Engineer: The target is a GGDEF domain-containing protein from Actinomycetota.

Target sequence: MSNLMEKSIFEPISHDGRHDSLTNLLSPPLYYLEMTRELARFQRSAIELCAIRLELPAASSVDEIVAFADVLSNSARAEDLIARVGEFEFALLVRGDINVVEKFIARIDFKIEISYACVTPKAGEVTLELLNRLDKIELTRATTTLA

Starting binder: MEKEVEKLKIKLRGKEVKILSFGSLDFPRIGLMIIEATVELDGKKKIVLLFIQNGNGTVLLYGDDGENVEAFISKDDKNVEVELEER

This is the structural model for those sequences.
């Protein structure tokens, strides 16, 4: 409580507000802004979009987080949005349906357990509503095997 | 673990901005709260987006063009106050 009151004189958490300092992936604000633009653009054209939540295990090291971010960047297309939204959590927006997402996850060659959830937008759905629905979807484990 | 915003105050250059409506979404697992407020600035409706994460915050002033602004955010229990800084 008191920490937030004291921060009234502090600068915002990120000077850039655009990219994550560890991975250089999108920040949460820029991800939200770009997702809002994509939703507005494609809902009228019936082009399919899928929002994805990806999580690494809480025991993941910094090196593993950075390596995973590189794998995501190398696996995604230029038009895809990739963000780091928490210490172990990533958010994506890709074109396609659930099958495209499953193939994308299957292409990720990463030795650590990955869990994900995804959702497609509804007609007229705004960004906050979509993110709320995605947040409530139970995570699905990818086929990474633990020792 | 739930975090809610019950009262929101937005100021620009020390003056309160009229808030027409607002909603919030809390993501406790990543320490993130998103607040979306519709405000009236200079007779026009604008959207203010607040991203408060791990006790720090980022503000986007979003209109037709998606403008970014710097801001100072303080939170006291379920009350959030934002001081916008115009660029």

Analyst: All structures and effects here are computed, with none measured by experiment.

Engineer: The first mutant puts tyrosine in place of binder Leu25, lysine in place of Ile34, methionine in place of Gln53 and histidine in place of Ile73. Leu25 and Ile34 share target Leu128, Gln53 hydrogen-bonds to target Val85's backbone, and Ile73 has no steady partner. Does this strengthen the predicted hold?

Analyst: No, predicted binding gets much weaker, with no reliable pose. A charge among hydrophobic contacts and a lost hydrogen bond are both plausible causes.

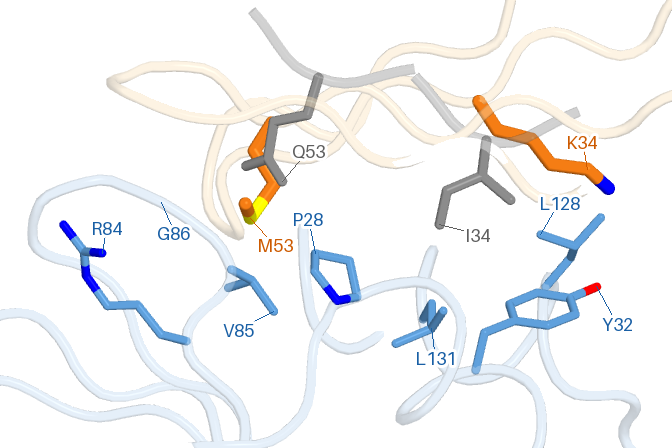
Methionine in place of Gln53 and lysine in place of Ile34 near target Tyr32, Val85 and Leu128, with old side chains gray, new ones orange and target residues blue. In every panel, a dashed line is a polar contact in that particular model; the text follows the consensus of the predictions, so the two can differ.

Engineer: Would you keep or drop tyrosine in place of binder Phe72, a strand residue without steady target contact?

Analyst: Either way; predicted binding hardly changes. The pose shifts, but tyrosine finds no partner either.

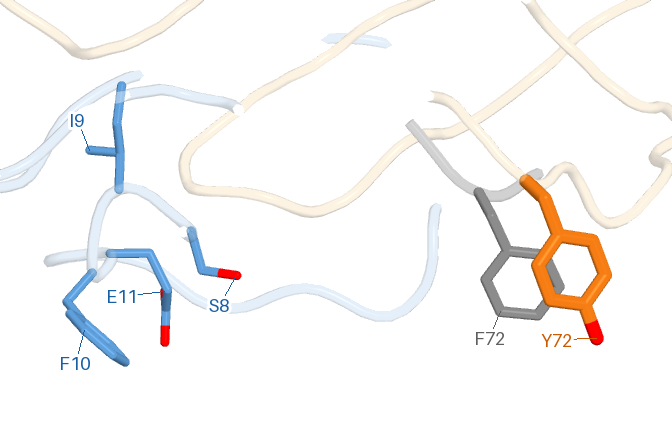
Tyrosine in place of Phe72 near target Ile9 and Phe10.

Engineer: Does histidine in place of binder Ile73, on its own, help or hurt?

Analyst: Neither, by prediction, so the baseline stays. In a shifted pose, histidine rests against target His15 and Asp16, while binder Arg29 loses its salt bridge to target Glu55. Gains and losses may cancel.

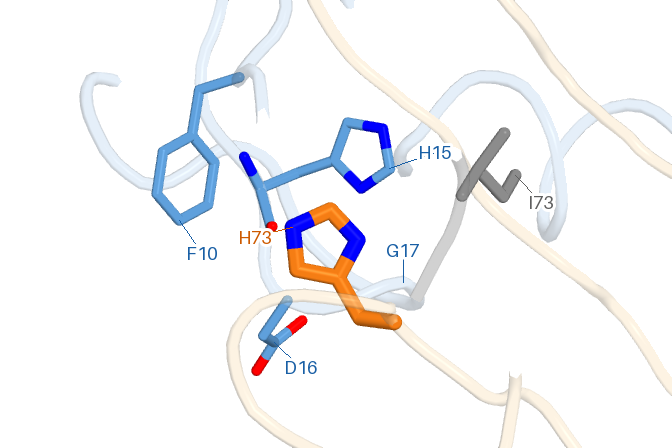
Histidine in place of Ile73 near target His15 and Asp16, with the old binder laid onto the new pose.

Engineer: If we swap in leucine in place of the noncontacting binder Phe72, is the modelled hold any different?

Analyst: Not really; it is predicted to be much as before. The pose moves, but leucine also stays out of contact, suggesting this position contributes little.

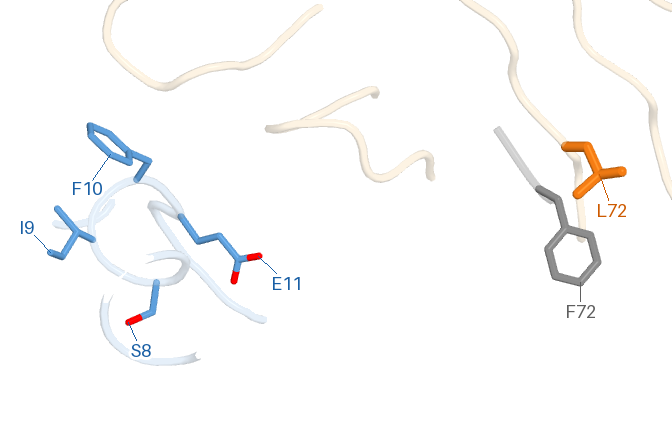
Leucine in place of Phe72 near target Ile9 and Phe10.

Engineer: Take proline in place of binder Leu49, glutamate in place of both Leu60 and Asp65, and tyrosine in place of Phe72. Only the leucines have steady contacts, with target Tyr32 and Pro29 respectively. Might this be expected to bind more poorly?

Analyst: Yes, far poorer binding is expected, and no dependable pose emerges. Proline may disrupt its strand, and Glu60 brings charge to a nonpolar patch.

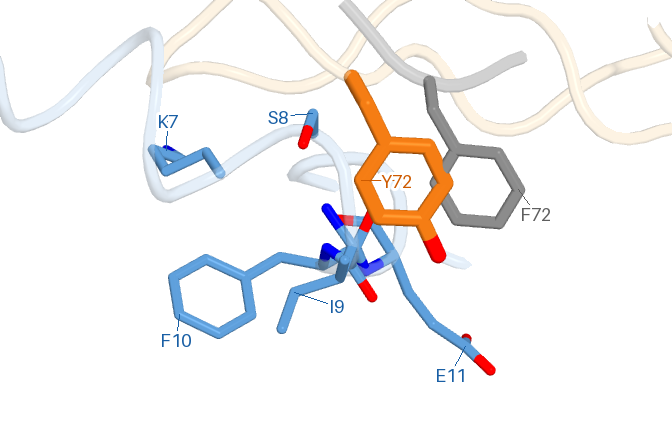
Tyrosine in place of Phe72 near target Ile9 and Phe10, with the mutant laid onto the baseline pose.

Engineer: Now histidine in place of binder Ile30, lysine in place of Asn68, tyrosine in place of Phe72 and valine in place of Asp76. Ile30 lies against target Val85, Gly86 and Glu89, and Asn68 grazes target Leu33. Is this worth pursuing?

Analyst: No, it is predicted to bind worse. His30 hydrogen-bonds to target Glu89 but leaves Val85 and Gly86, and binder Gln53 loses its backbone hydrogen bond. The new polar contact may not repay those losses.

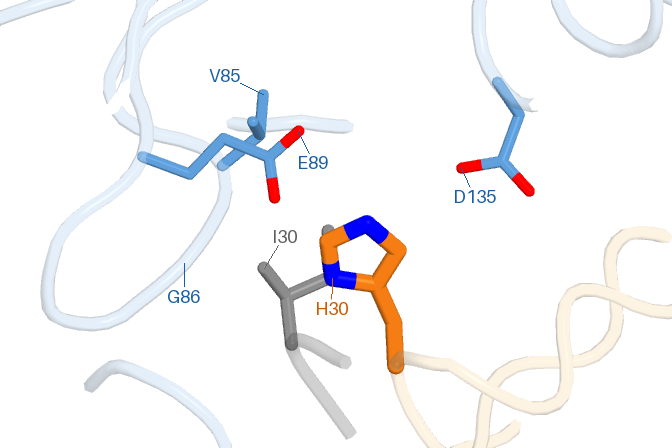
Histidine in place of Ile30 near target Val85, Gly86 and Glu89.

Engineer: Binder Leu32 sits in a strand, with no steady target partner. Does asparagine in place of Leu32 strengthen predicted binding?

Analyst: No, predicted binding weakens sharply, leaving the pose uncertain. The contacts don't explain this; perhaps leucine supports the sheet that faces the target.

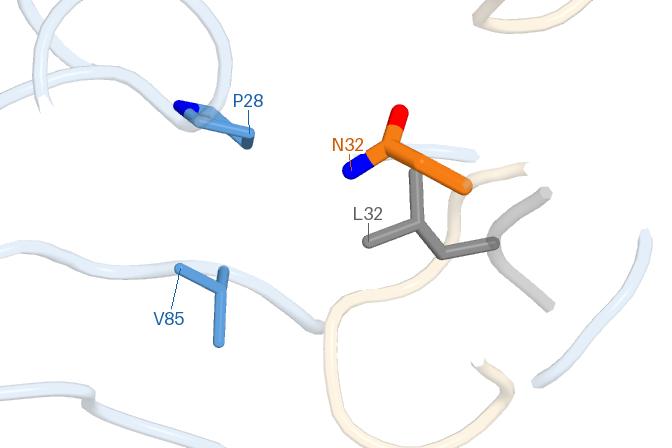
Asparagine in place of Leu32 near target Pro28 and Val85.

Engineer: Consider lysine in place of binder Arg29, valine in place of Phe51, isoleucine in place of Leu60 and asparagine in place of Asp76. Arg29 forms salt bridges with target Glu55, Glu89 and Asp135, and Phe51 covers target Pro28, Pro29 and Tyr32. Keep or drop?

Analyst: Drop it; predicted binding suffers badly, with no trustworthy pose. Lysine may bridge several acids less well, and valine offers less surface, but these effects aren't separated.

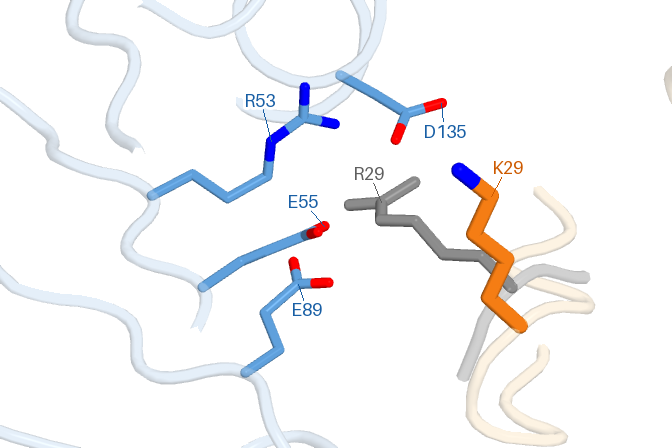
Lysine in place of Arg29 near target Glu55, Glu89 and Asp135, with the mutant laid onto the baseline pose.

Engineer: Does tyrosine in place of binder Phe51, over that same proline patch, help or hurt?

Analyst: It hurts, by prediction. The pose shifts, and the ring keeps both target prolines but loses Tyr32. The added hydroxyl probably fits this nonpolar site poorly.

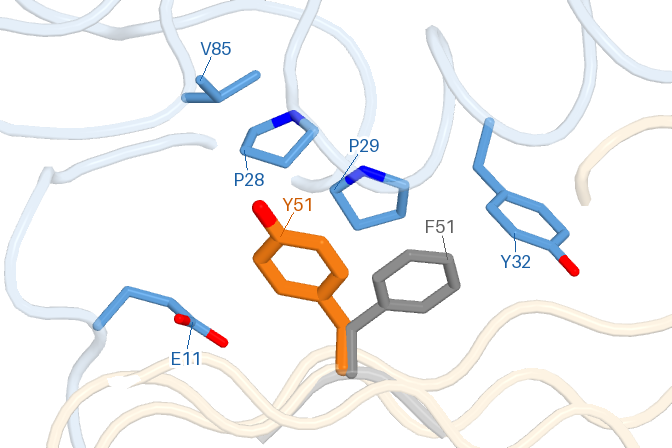
Tyrosine in place of Phe51 near target Pro28, Pro29 and Tyr32.

Engineer: Binder Asn56 touches target Lys7. With aspartate in place of Asn56, is the computed hold any different?

Analyst: Not really; the prediction is about the same. No salt bridge forms, and the Lys7 contact disappears as the pose shifts, so it was probably dispensable.

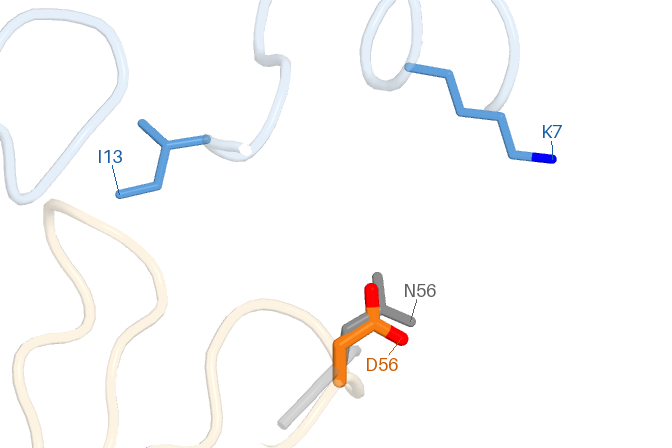
Aspartate in place of Asn56 near target Lys7 and Ile13.

Engineer: Might a mutant be predicted to bind more poorly with isoleucine in place of binder Arg29, valine in place of Ile30, methionine in place of Gly66 and tyrosine in place of Phe72? The first two contact the target's acidic cluster and Val85 region, respectively.

Analyst: Yes, much poorer binding is expected, without a credible pose. Isoleucine cannot form salt bridges, a likely contributor.

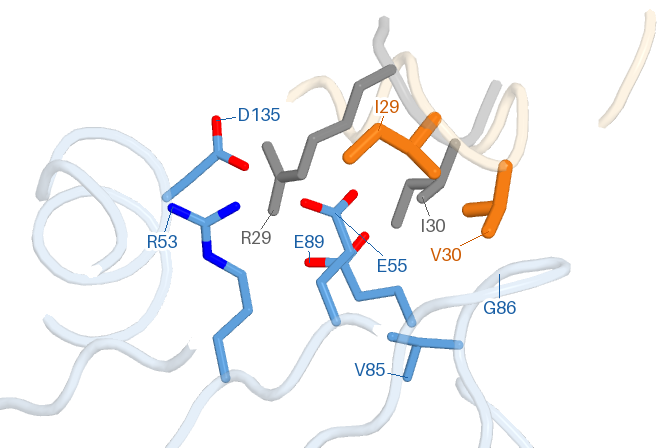
Isoleucine in place of Arg29 and valine in place of Ile30 near target Glu55, Val85, Glu89 and Asp135.

Engineer: Next come histidine in place of binder Phe27, phenylalanine in place of Gly55, valine in place of Gly57 and lysine in place of Thr58. Phe27 touches target Asp135, and Thr58 touches target Pro29. Is this worth pursuing?

Analyst: No, it is predicted to bind far worse, and its placement is unresolved. Replacing two glycines with bulky residues may strain the turn into that strand.

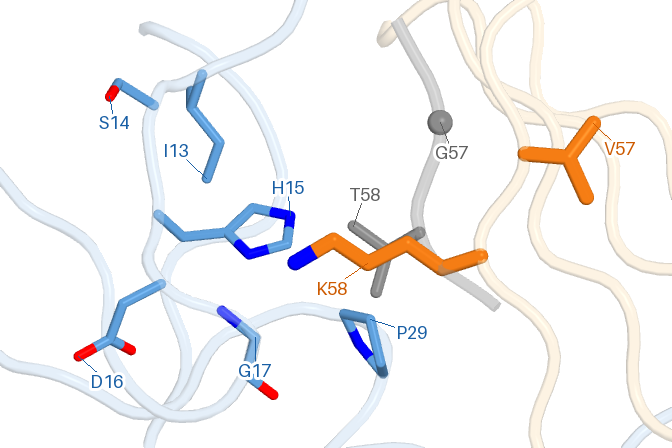
Lysine in place of Thr58 and valine in place of Gly57 near target His15 and Pro29.

Engineer: Take leucine in place of both binder Asn68 and Ala71, isoleucine in place of Asp76 and valine in place of Glu86. Only Asn68 reaches the target, brushing Leu33. Does this strengthen the modelled hold?

Analyst: Yes, predicted binding strengthens, and this becomes the baseline. Leu68 settles against target Leu33, and Leu71 against target Gly17. In the shifted pose, binder Ile73 reaches target Asp16, and binder Glu2 pairs with target Lys136. Added nonpolar packing probably helps, though no single mutation can be credited.

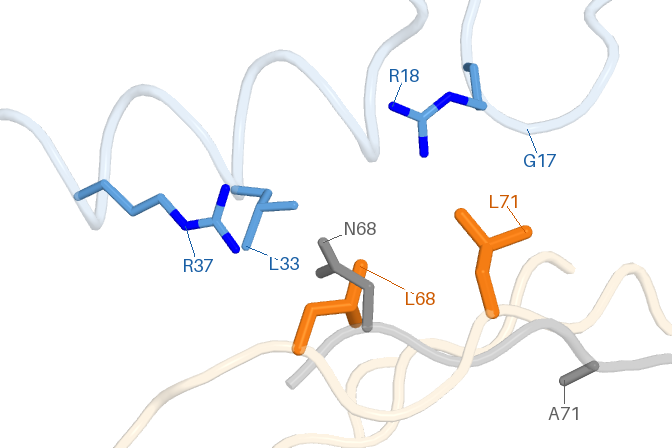
Leucine in place of Asn68 and Ala71 near target Gly17 and Leu33, with the old binder laid onto the new pose.

Engineer: On that baseline, take histidine in place of binder Arg29, valine in place of Ile30, isoleucine in place of Leu49 and tryptophan in place of Asn54. The originals contact target Glu89 and Asp135, Val85, Tyr32 and Pro12, respectively. Keep or drop?

Analyst: Drop it; predicted binding suffers. Val30 and Ile49 keep their partners, but His29 trades salt bridges for hydrogen bonds, Trp54 finds no partner, and binder Gln53 loses its bond to target Val85. Weaker charge pairing may be part of the cost.

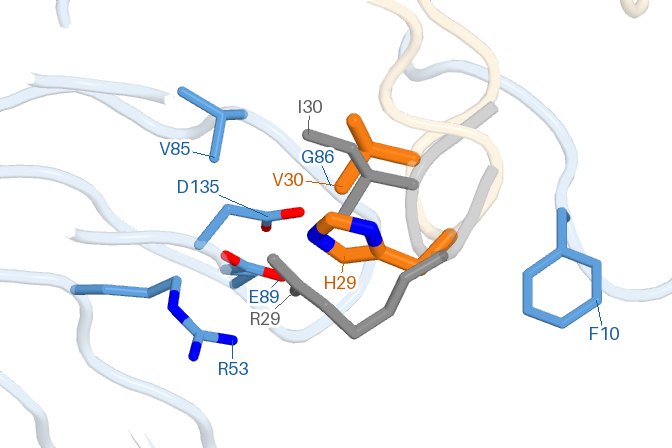
Histidine in place of Arg29 and valine in place of Ile30 near target Val85, Glu89 and Asp135.

Engineer: Consider isoleucine in place of binder Leu25, methionine in place of both Leu49 and Gln53, and tyrosine in place of Phe51. The originals touch target Leu128, Tyr32, Val85 and the proline patch, respectively. Does this help or hurt?

Analyst: It hurts greatly in the prediction, and no convincing pose remains. Tyr51 was already unfavorable alone, and methionine cannot reproduce glutamine's hydrogen bond, so the costs may add up.

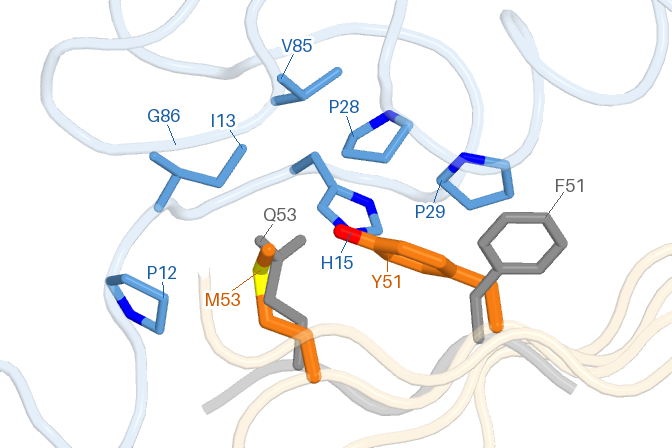
Tyrosine in place of Phe51 and methionine in place of Gln53 near target Pro28, Pro29 and Val85.

Engineer: Binder Arg29 pairs with target Glu89 and Asp135, yet lies close to the positive target Arg53. With aspartate in place of Arg29, is the predicted hold any different?

Analyst: Yes, it is predicted to lose hold. Aspartate makes no steady contact, suggesting that the target's acids matter more here than its arginine.

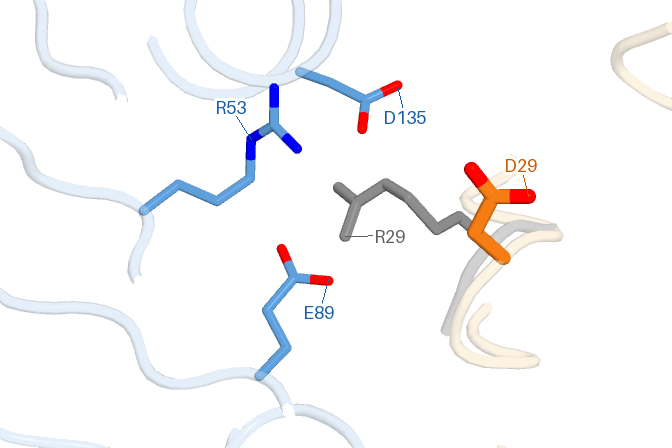
Aspartate in place of Arg29 near target Arg53, Glu89 and Asp135.

Engineer: Binder Ile73 now rests on target Asp16 and Gly17. With histidine in place of Ile73 on this baseline, might the mutant be expected to bind more poorly?

Analyst: No; it is expected to bind far better, and we carry it forward. Histidine keeps both contacts, adds target His15 and hydrogen-bonds to its backbone. Binder Lys75 gains a salt bridge to target Glu11, though binder Glu2 loses its own. The same mutation was neutral earlier, so the intervening mutations probably position it to reach that backbone.

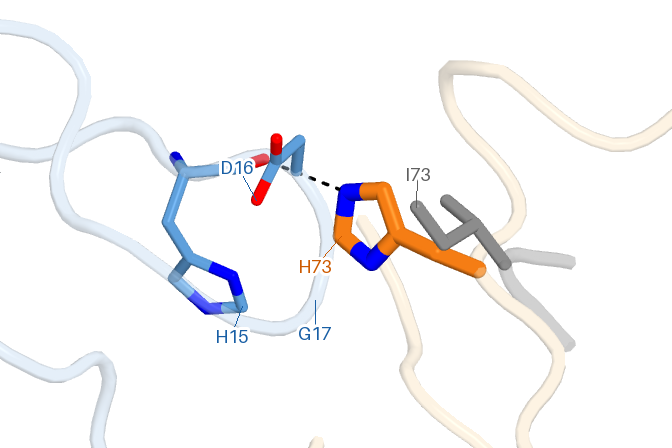
Histidine in place of Ile73 near target His15, Asp16 and Gly17.

Engineer: Which design is best overall?

Analyst: That one, carrying Leu68, Leu71, His73, Ile76 and Val86. Its modelled interface is confident, and its predicted binding far exceeds the starting binder's.

Final binder: MEKEVEKLKIKLRGKEVKILSFGSLDFPRIGLMIIEATVELDGKKKIVLLFIQNGNGTVLLYGDDGELVELFHSKIDKNVEVELEVR

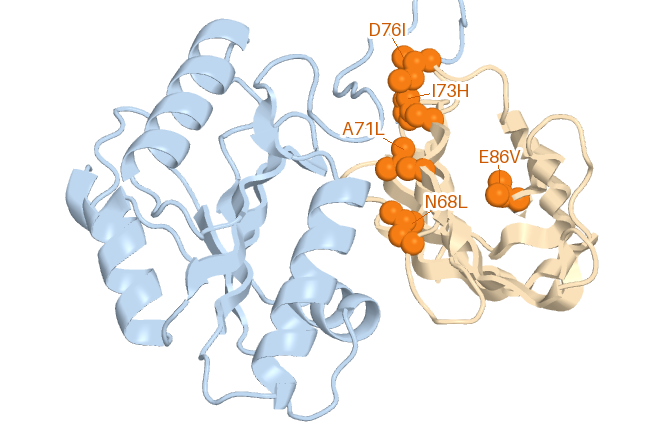
The final complex, with the target pale blue, the binder pale orange and side chains that differ from the start as orange spheres.

Engineer: What does this target want from a binder?

Analyst: The predictions favor arginine at binder position 29, facing target Glu55, Glu89 and Asp135, and phenylalanine at 51, over target Pro28, Pro29 and Tyr32. The best design surrounds these with nonpolar side chains at 25, 27, 30, 34, 49 and 60, and keeps Gln53 bonded to target Val85's backbone. Leucines at 68 and 71 extend the packing, and in that setting His73 is favored against the target's His15 loop.

The predictions argue against binder Asp29, Tyr51 and Asn32. Evidence from combined mutations also cautions, less firmly, against charges on the nonpolar face, proline in a strand and bulk at glycines 55 and 57.